# Fitting a nanobody to a DUF6898 protein

The target is a DUF6898 domain-containing protein from a Rhodospirillales bacterium. Its site spans several strands, their neighbouring loops and part of a helix.

Target sequence: MEYKNVKLRKVYFEFHQVGRARKCVAIDPITGREITMVCAPGYSVSALKKMAARKLAYVIWKDREKRRQT

Starting nanobody: QVQLVESGGGSVQAGGSLRLSCAASGYTSSIIRLGWFRQAPGKEREGVAALIVKIGETYYADSVKGRFTVSLDNAKNTVYLQMNSLKPEDTALYYCAALARFDLGGGGFVSKTYWGQGTQVTVSA

Predicted complex (target, then binder):
């Protein structure tokens, strides 16, 4: 997938308890883009970070693709 | 609301230095990320340098690493961009930007990015 070519060198993560749900926030400091992901139960922190980082990379890729098609 | 006011732009010859300032006011305790973007004519706006307030970590685009330094004066709510060894390709409109996050009742967050008006940096050969 082309969004796999989005390189995220350092991503800032936060984990928040929001009622009964846990959420992971991932921010790419350079682009300023952020996403929030609901944390599925049964995953390690490392796995959740990877999942959140992939979602963030996809959002960044989509932003770039939108600009290239205009 | 967060308000951002940039200053310090100007013209300089290649090899010179400039320091940009960005004073933040309003809900400054809600700011997660303070940073700098730039946009040259005919190009996309790009991130230059950023700081994550809670942890004090700084981040730089590859094109400016080693030449630019971002810093924060928490007492003044002011972020700086020290730009050294300037090149003509650094010519752009430089924007300060703040990512702020606000808690909603009922378990959600809302985030918003606030932008300054920009300050022009021109580097002549």
């Amino acid at each position: 997938m082309e969004y796999k070519n989005v390189k995220l060198r350092k991503v800032y993560f936060e984990f928040h308890q929001v009622g009964r749900a846990r959420k992971c926030v991932a921010i790419d400091p350079i682009t300023g883009r952020e996403i929030t992901m609901v944390c599925a139960p049964g995953y390690s922190v490392s796995a959740l970070k990877k999942m959140a980082a992939r979602k963030l990379a996809y959002v960044i890729w989509k932003d770039r693709e939108k600009r290239r098609q205009t | 609301q967060v308000q951002l006011v940039e200053s310090g732009g100007g013209s300089v010859q290649a090899g010179g230095s400039l320091r940009l300032s960005c004073a933040a006011s309003g809900y400054t305790s809600s700011i997660i990320r303070l940073g700098w973007f730039r946009q040259a004519p005919g190009k996309e706006r790009e991130g230059v340098a950023a700081l994550i307030v809670k942890i004090g970590e700084t981040y730089y685009a590859d094109s400016v690493k080693g030449r630019f330094t971002v810093s924060l004066d928490n007492a003044k709510n002011t972020v700086y961009l020290q730009m050294n060894s300037l090149k003509p390709e650094d010519t752009a409109l430089y924007y300060c930007a703040a990512l702020a996050r606000f808690d909603l009742g009922g378990g959600g967050f809302v985030s918003k990015t606030y932008w300054g008006q920009g300050t022009q940096v021109t580097v002549s050969a």

Every structure and every verdict on binding here comes from prediction, not measurement. Numbering runs sequentially along each chain, without an antibody scheme. All substitutions are in the nanobody, and each variant is built on and compared with the reference, the best design so far.

## Variant 1

R33 hydrogen-bonds to the target's P29 backbone, Y59 lies against target K10, P29 and I30, and L99 meets target I27. What does R33S + Y59D + L99A do?

Computed binding falls sharply, and no reliable pose emerges. Shortening all three side chains probably removes much of the cover around the target's P29 loop.

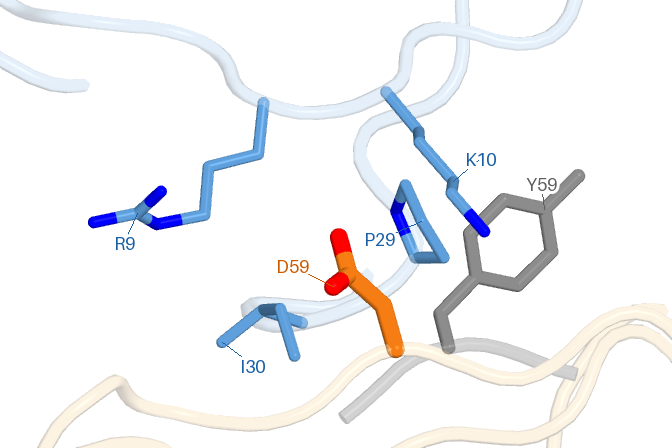
Y59D beside target K10, P29 and I30, with the old side chain gray, the new one orange and target residues blue. Dashes in these pictures mark polar contacts in a single prediction; the description keeps to bonds found in a majority of the models.

## Variant 2

I52 in CDR2 rests on target Y12 and P29, while in CDR3, G107 grazes target V18 and S111 hydrogen-bonds to target E34. How does I52V + G107V + S111F fare?

It sends computed binding far down, leaving the placement uncertain. Phenylalanine cannot supply serine's hydrogen bond, which may contribute.

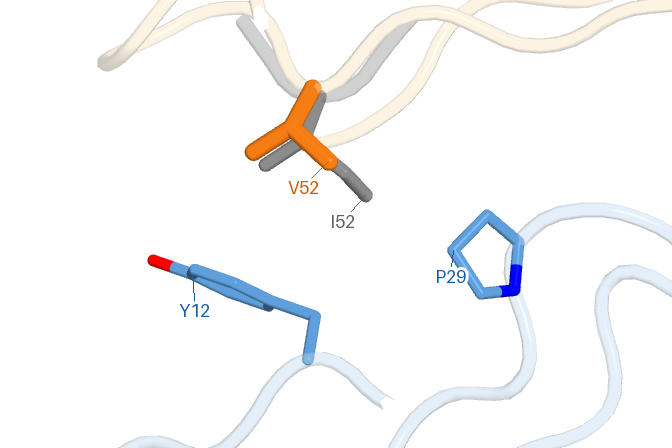
I52V overlaid near target Y12 and P29.

## Variant 3

F109 covers target H16 and V18, whereas K54 only brushes target Y12 and E14, and G108 skims V18. What follows from K54I + G108R + F109V?

Computed binding drops steeply. The new contacts cannot be trusted, but valine may be too short to replace the ring.

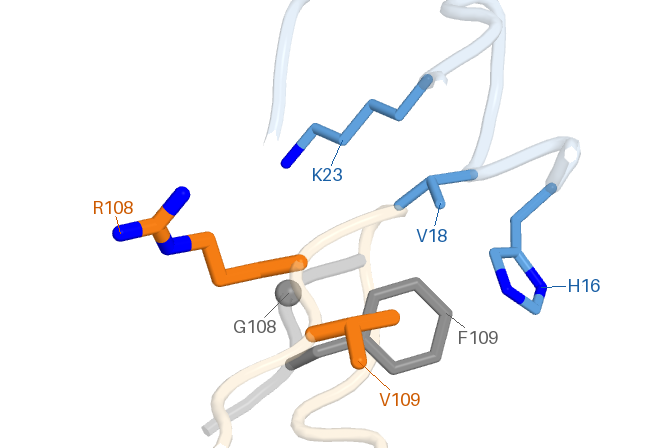
F109V and G108R overlaid near target H16, V18 and K23.

## Variant 4

I55, L99 and S111 meet target Y12, I27 and E34, respectively. Where does I55N + L99I + S111R lead?

Computed binding goes down, without a dependable pose. Arginine could in principle pair with target E34, but its bulk, or poorer nonpolar packing at the other positions, may outweigh that.

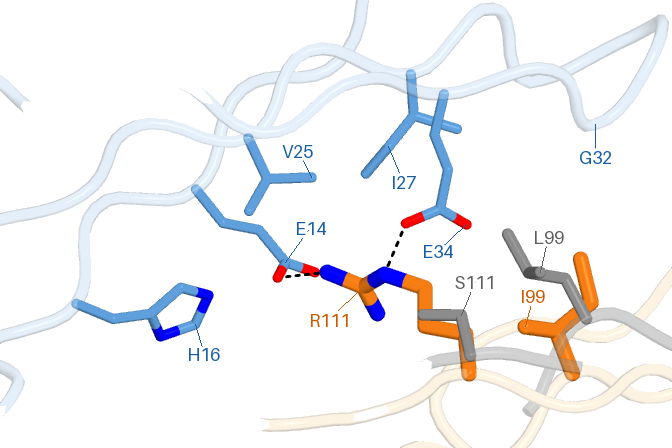
S111R and L99I with target residues including I27 and E34.

## Variant 5

I52 and Y59 flank target P29, and F109 sits over target H16 and V18. What happens with I52T + Y59T + F109D?

The result is a large fall in computed binding and an unsettled pose. Smaller, more polar side chains probably suit these packing surfaces poorly.

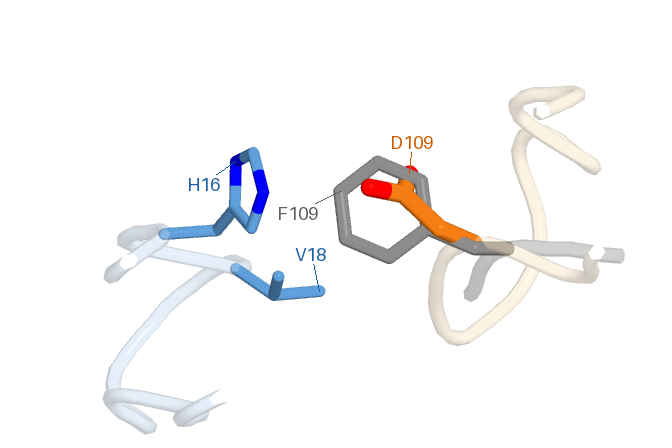
F109D overlaid near target H16 and V18.

## Variant 6

R33 lies along target P29 and G32, L99 touches target I27, and S111 bonds to target E34. Does R33W + L99K + S111T change things?

Computed binding holds about level, so the starting design remains the reference. W33 keeps the hydrogen bond to the target's P29 backbone, and T111 the one to E34. K99 bonds to the target's G32 backbone and lies against E34. Preserved and added bonds may offset the packing lost on target I27.

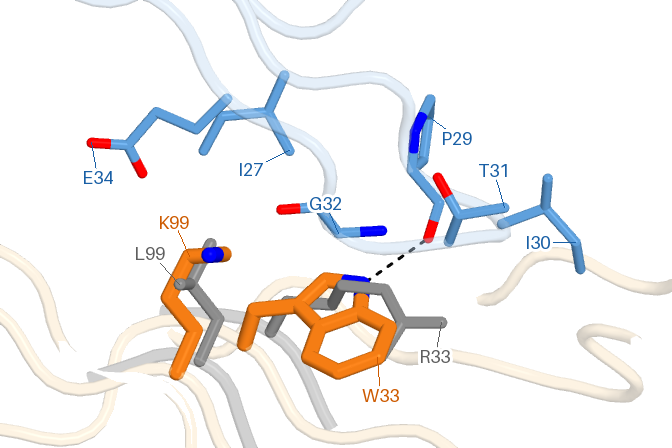
R33W and L99K with target I27, P29, G32 and E34.

## Variant 7

R33 and S111 hydrogen-bond to target P29 and E34, and I52 leans on target Y12 and P29. What comes of R33K + I52Y + S111D?

Computed binding plunges, and no clear arrangement is predicted. Aspartate may repel target E34, and tyrosine may crowd the space isoleucine fills.

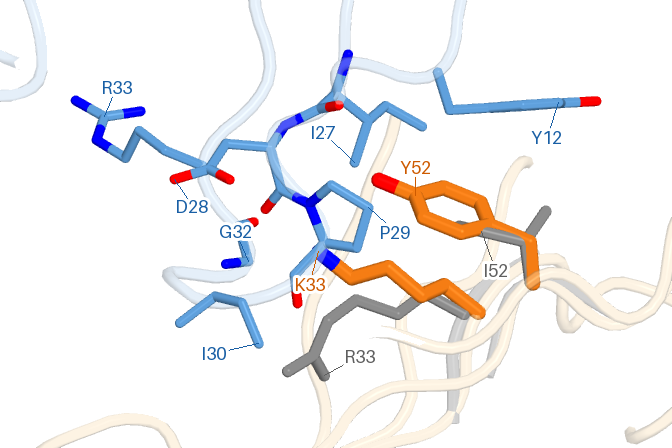
R33K and I52Y overlaid near target Y12, P29 and G32.

## Variant 8

In CDR3, D103 and G106 have no consistent target contact, and G108 skims target V18. What is the effect of D103Y + G106N + G108R?

Computed binding goes up, and this variant becomes the reference. Y103 lightly touches target H16, N106 grazes target V18, and R108 has no steady partner. Such faint contacts do not explain the gain.

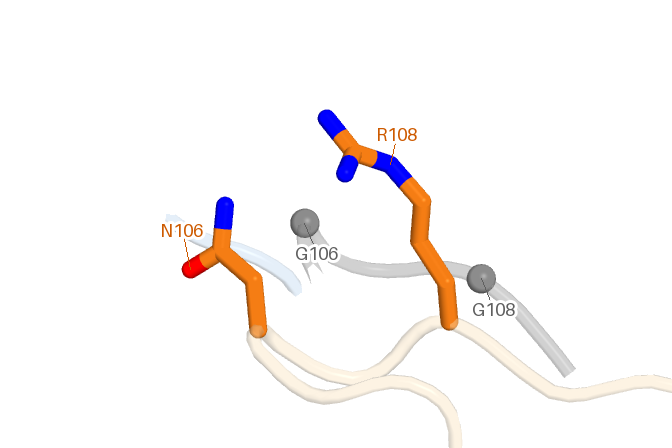
G106N and G108R in overlay, with no target residue close enough to draw.

## Variant 9

I55 meets target Y12, L99 meets target I27, and F109 now rests on target H16 and V25. How does the all-hydrophobic I55F + L99I + F109L compare?

Computed binding goes far down. F55 still reaches target Y12 and L109 keeps H16, but I99 leaves target I27 and only brushes G32 and E34. Lost packing on the strands may be responsible, despite a new hydrogen bond from Y103 to target H16.

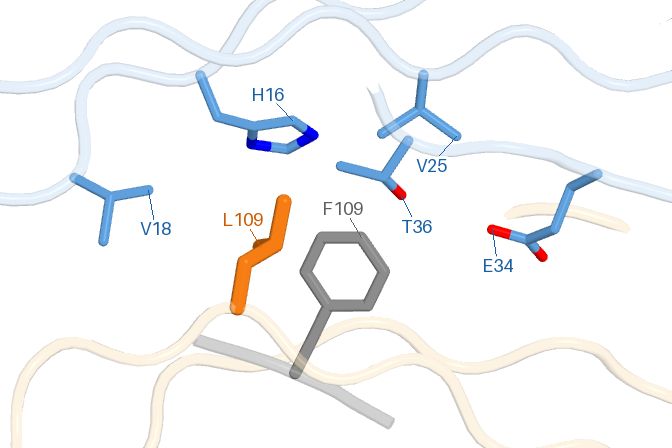
F109L with target H16, V18 and V25.

## Variant 10

R101 forms a salt bridge with target E14, while I52 sits against target Y12 and P29, and K54 grazes Y12. What does I52K + K54H + R101N bring?

A steep decline in computed binding follows, with no trustworthy pose. Asparagine cannot keep the salt bridge, and lysine puts charge into a nonpolar contact, so either could be costly.

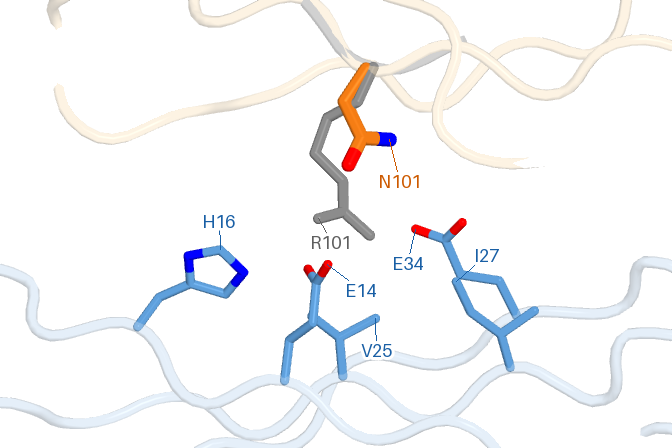
R101N overlaid near target E14, H16 and E34.

## Variant 11

R33 and A50 both touch target P29, and I55 lies on target Y12. How does the interface respond to R33H + A50R + I55F?

Computed binding sinks a long way, and the geometry is unresolved. One plausible cause is that arginine cannot fit where alanine sits.

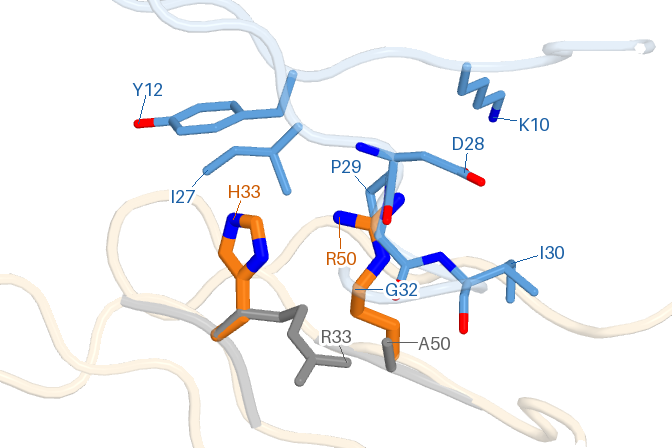
R33H and A50R overlaid near target I27, P29 and G32.

## Variant 12

I52 and Y59 share target P29, and F109 covers target H16 and V25. What about I52F + Y59A + F109S?

This lowers computed binding greatly and yields no convincing pose. Two contacting rings disappear, and a new one at position 52 apparently cannot compensate.

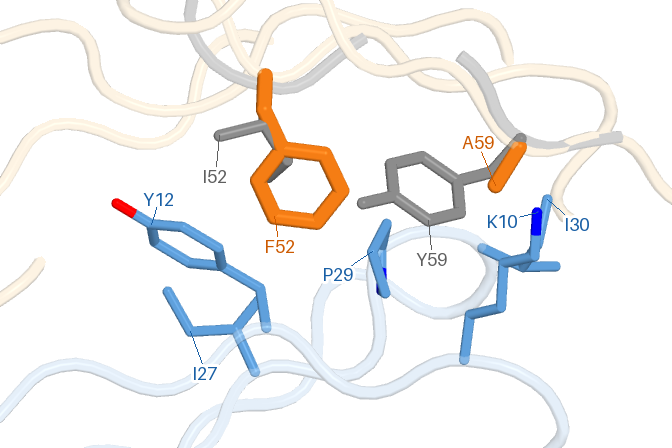
I52F and Y59A overlaid near target K10, Y12 and P29.

## Variant 13

Y103 grazes target H16, G107 grazes target V18, and F109 presses on target H16 and V25. Which way does Y103H + G107S + F109L go?

Computed binding rises, making this the reference. H103 lies against target H16 and hydrogen-bonds to it, L109 covers target H16 and V18, and S107 brushes target V18 and G19. N106 gains a backbone-to-backbone hydrogen bond with target G19. CDR3 may sit better as a whole, though no single substitution can take the credit.

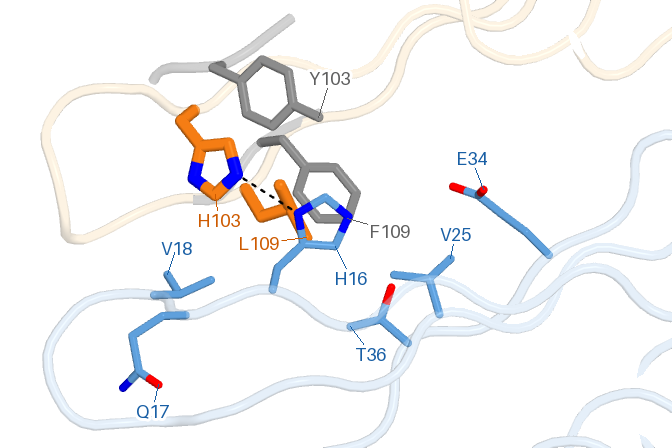
F109L and Y103H with target H16, Q17 and V18.

## Variant 14

R33 bonds to the target's P29 backbone, R108 just reaches target V18, and L109 rests on target H16 and V18. What results from R33Y + R108G + L109F?

Computed binding climbs, and all three substitutions are carried forward. Y33 keeps arginine's hydrogen bond and its packing on target P29 and G32. The others restore starting residues, with G108 skimming target V18 and F109 regaining target V25. Either ring may fit more snugly, but their effects are not separated.

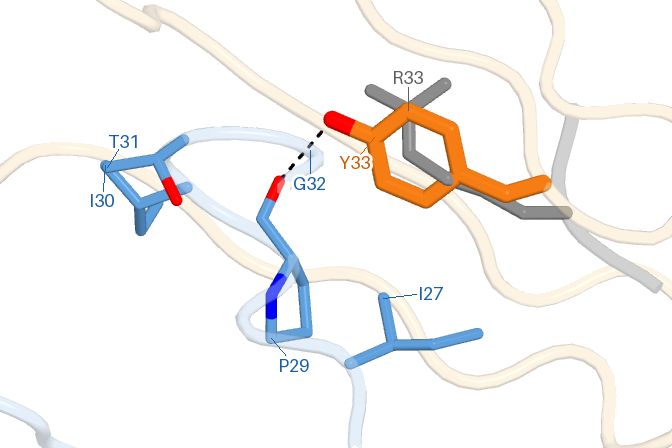
R33Y with target P29, T31 and G32.

## Variant 15

Y59 lies against target K10 and P29, while S107 and G108 lightly touch target V18. How does Y59H + S107D + G108F turn out?

Computed binding goes down. H59 keeps both partners, D107 stays peripheral, and F108 settles onto target V18, so the contacts leave the loss unexplained.

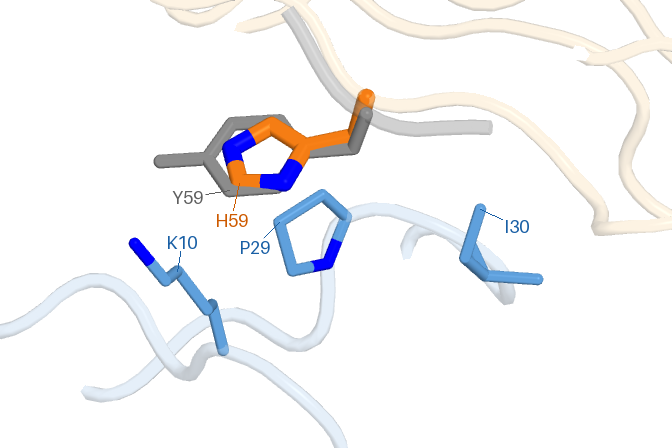
Y59H with target K10, P29 and I30.

## Variant 16

Y33 bonds to target P29, I52 meets target Y12, and R101 pairs with target E14 and E34 while hydrogen-bonding to H16. What does Y33V + I52M + R101P do?

Computed binding falls heavily, and the nanobody cannot be placed reliably. Neither valine nor proline can make those side-chain bonds, and proline may also distort CDR3.

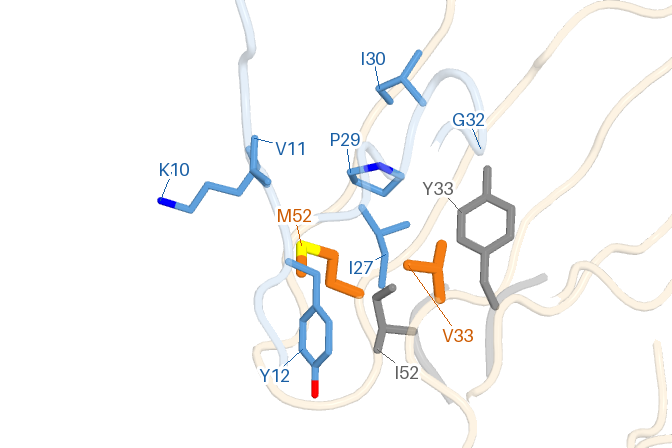
Y33V and I52M overlaid near target Y12, P29 and G32.

## What this target wants

The best design is variant 14, which differs from the start by R33Y + D103H + G106N + G107S. Its computed binding is far higher, although its predicted interface is only moderately confident.

Final sequence: QVQLVESGGGSVQAGGSLRLSCAASGYTSSIIYLGWFRQAPGKEREGVAALIVKIGETYYADSVKGRFTVSLDNAKNTVYLQMNSLKPEDTALYYCAALARFHLGNSGFVSKTYWGQGTQVTVSA

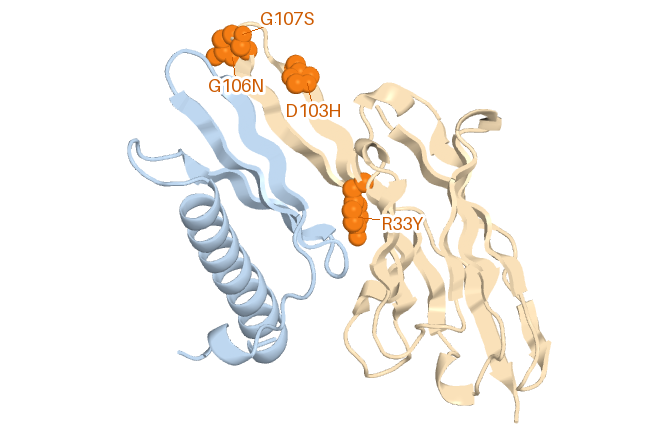
The final complex, with the target pale blue, the nanobody pale orange and side chains that differ from the start as orange spheres.

Around the target's P29 loop and Y12, the predictions favor a large hydrogen-bond donor at binder position 33: tyrosine in the best design, with arginine and tryptophan also reaching the backbone. Beside it sit small A50, aliphatic I52 and I55, and aromatic Y59. The framework adds F37 against target T31, and salt bridges from E44 and D62 to target R67 and R9.

Along the strands, they favor positive R101 between target E14 and E34, L99 on target I27, a small hydroxyl side chain at 111, and a large hydrophobic one at 109. The CDR3 stretch from 103 to 108 has room for change, including polar residues near target H16 and V18.

The predictions discourage shrinking the contacting rings to small side chains, removing R101's charge, crowding position 50 or replacing I52. Because substitutions always come in groups here, each of these preferences remains an inference.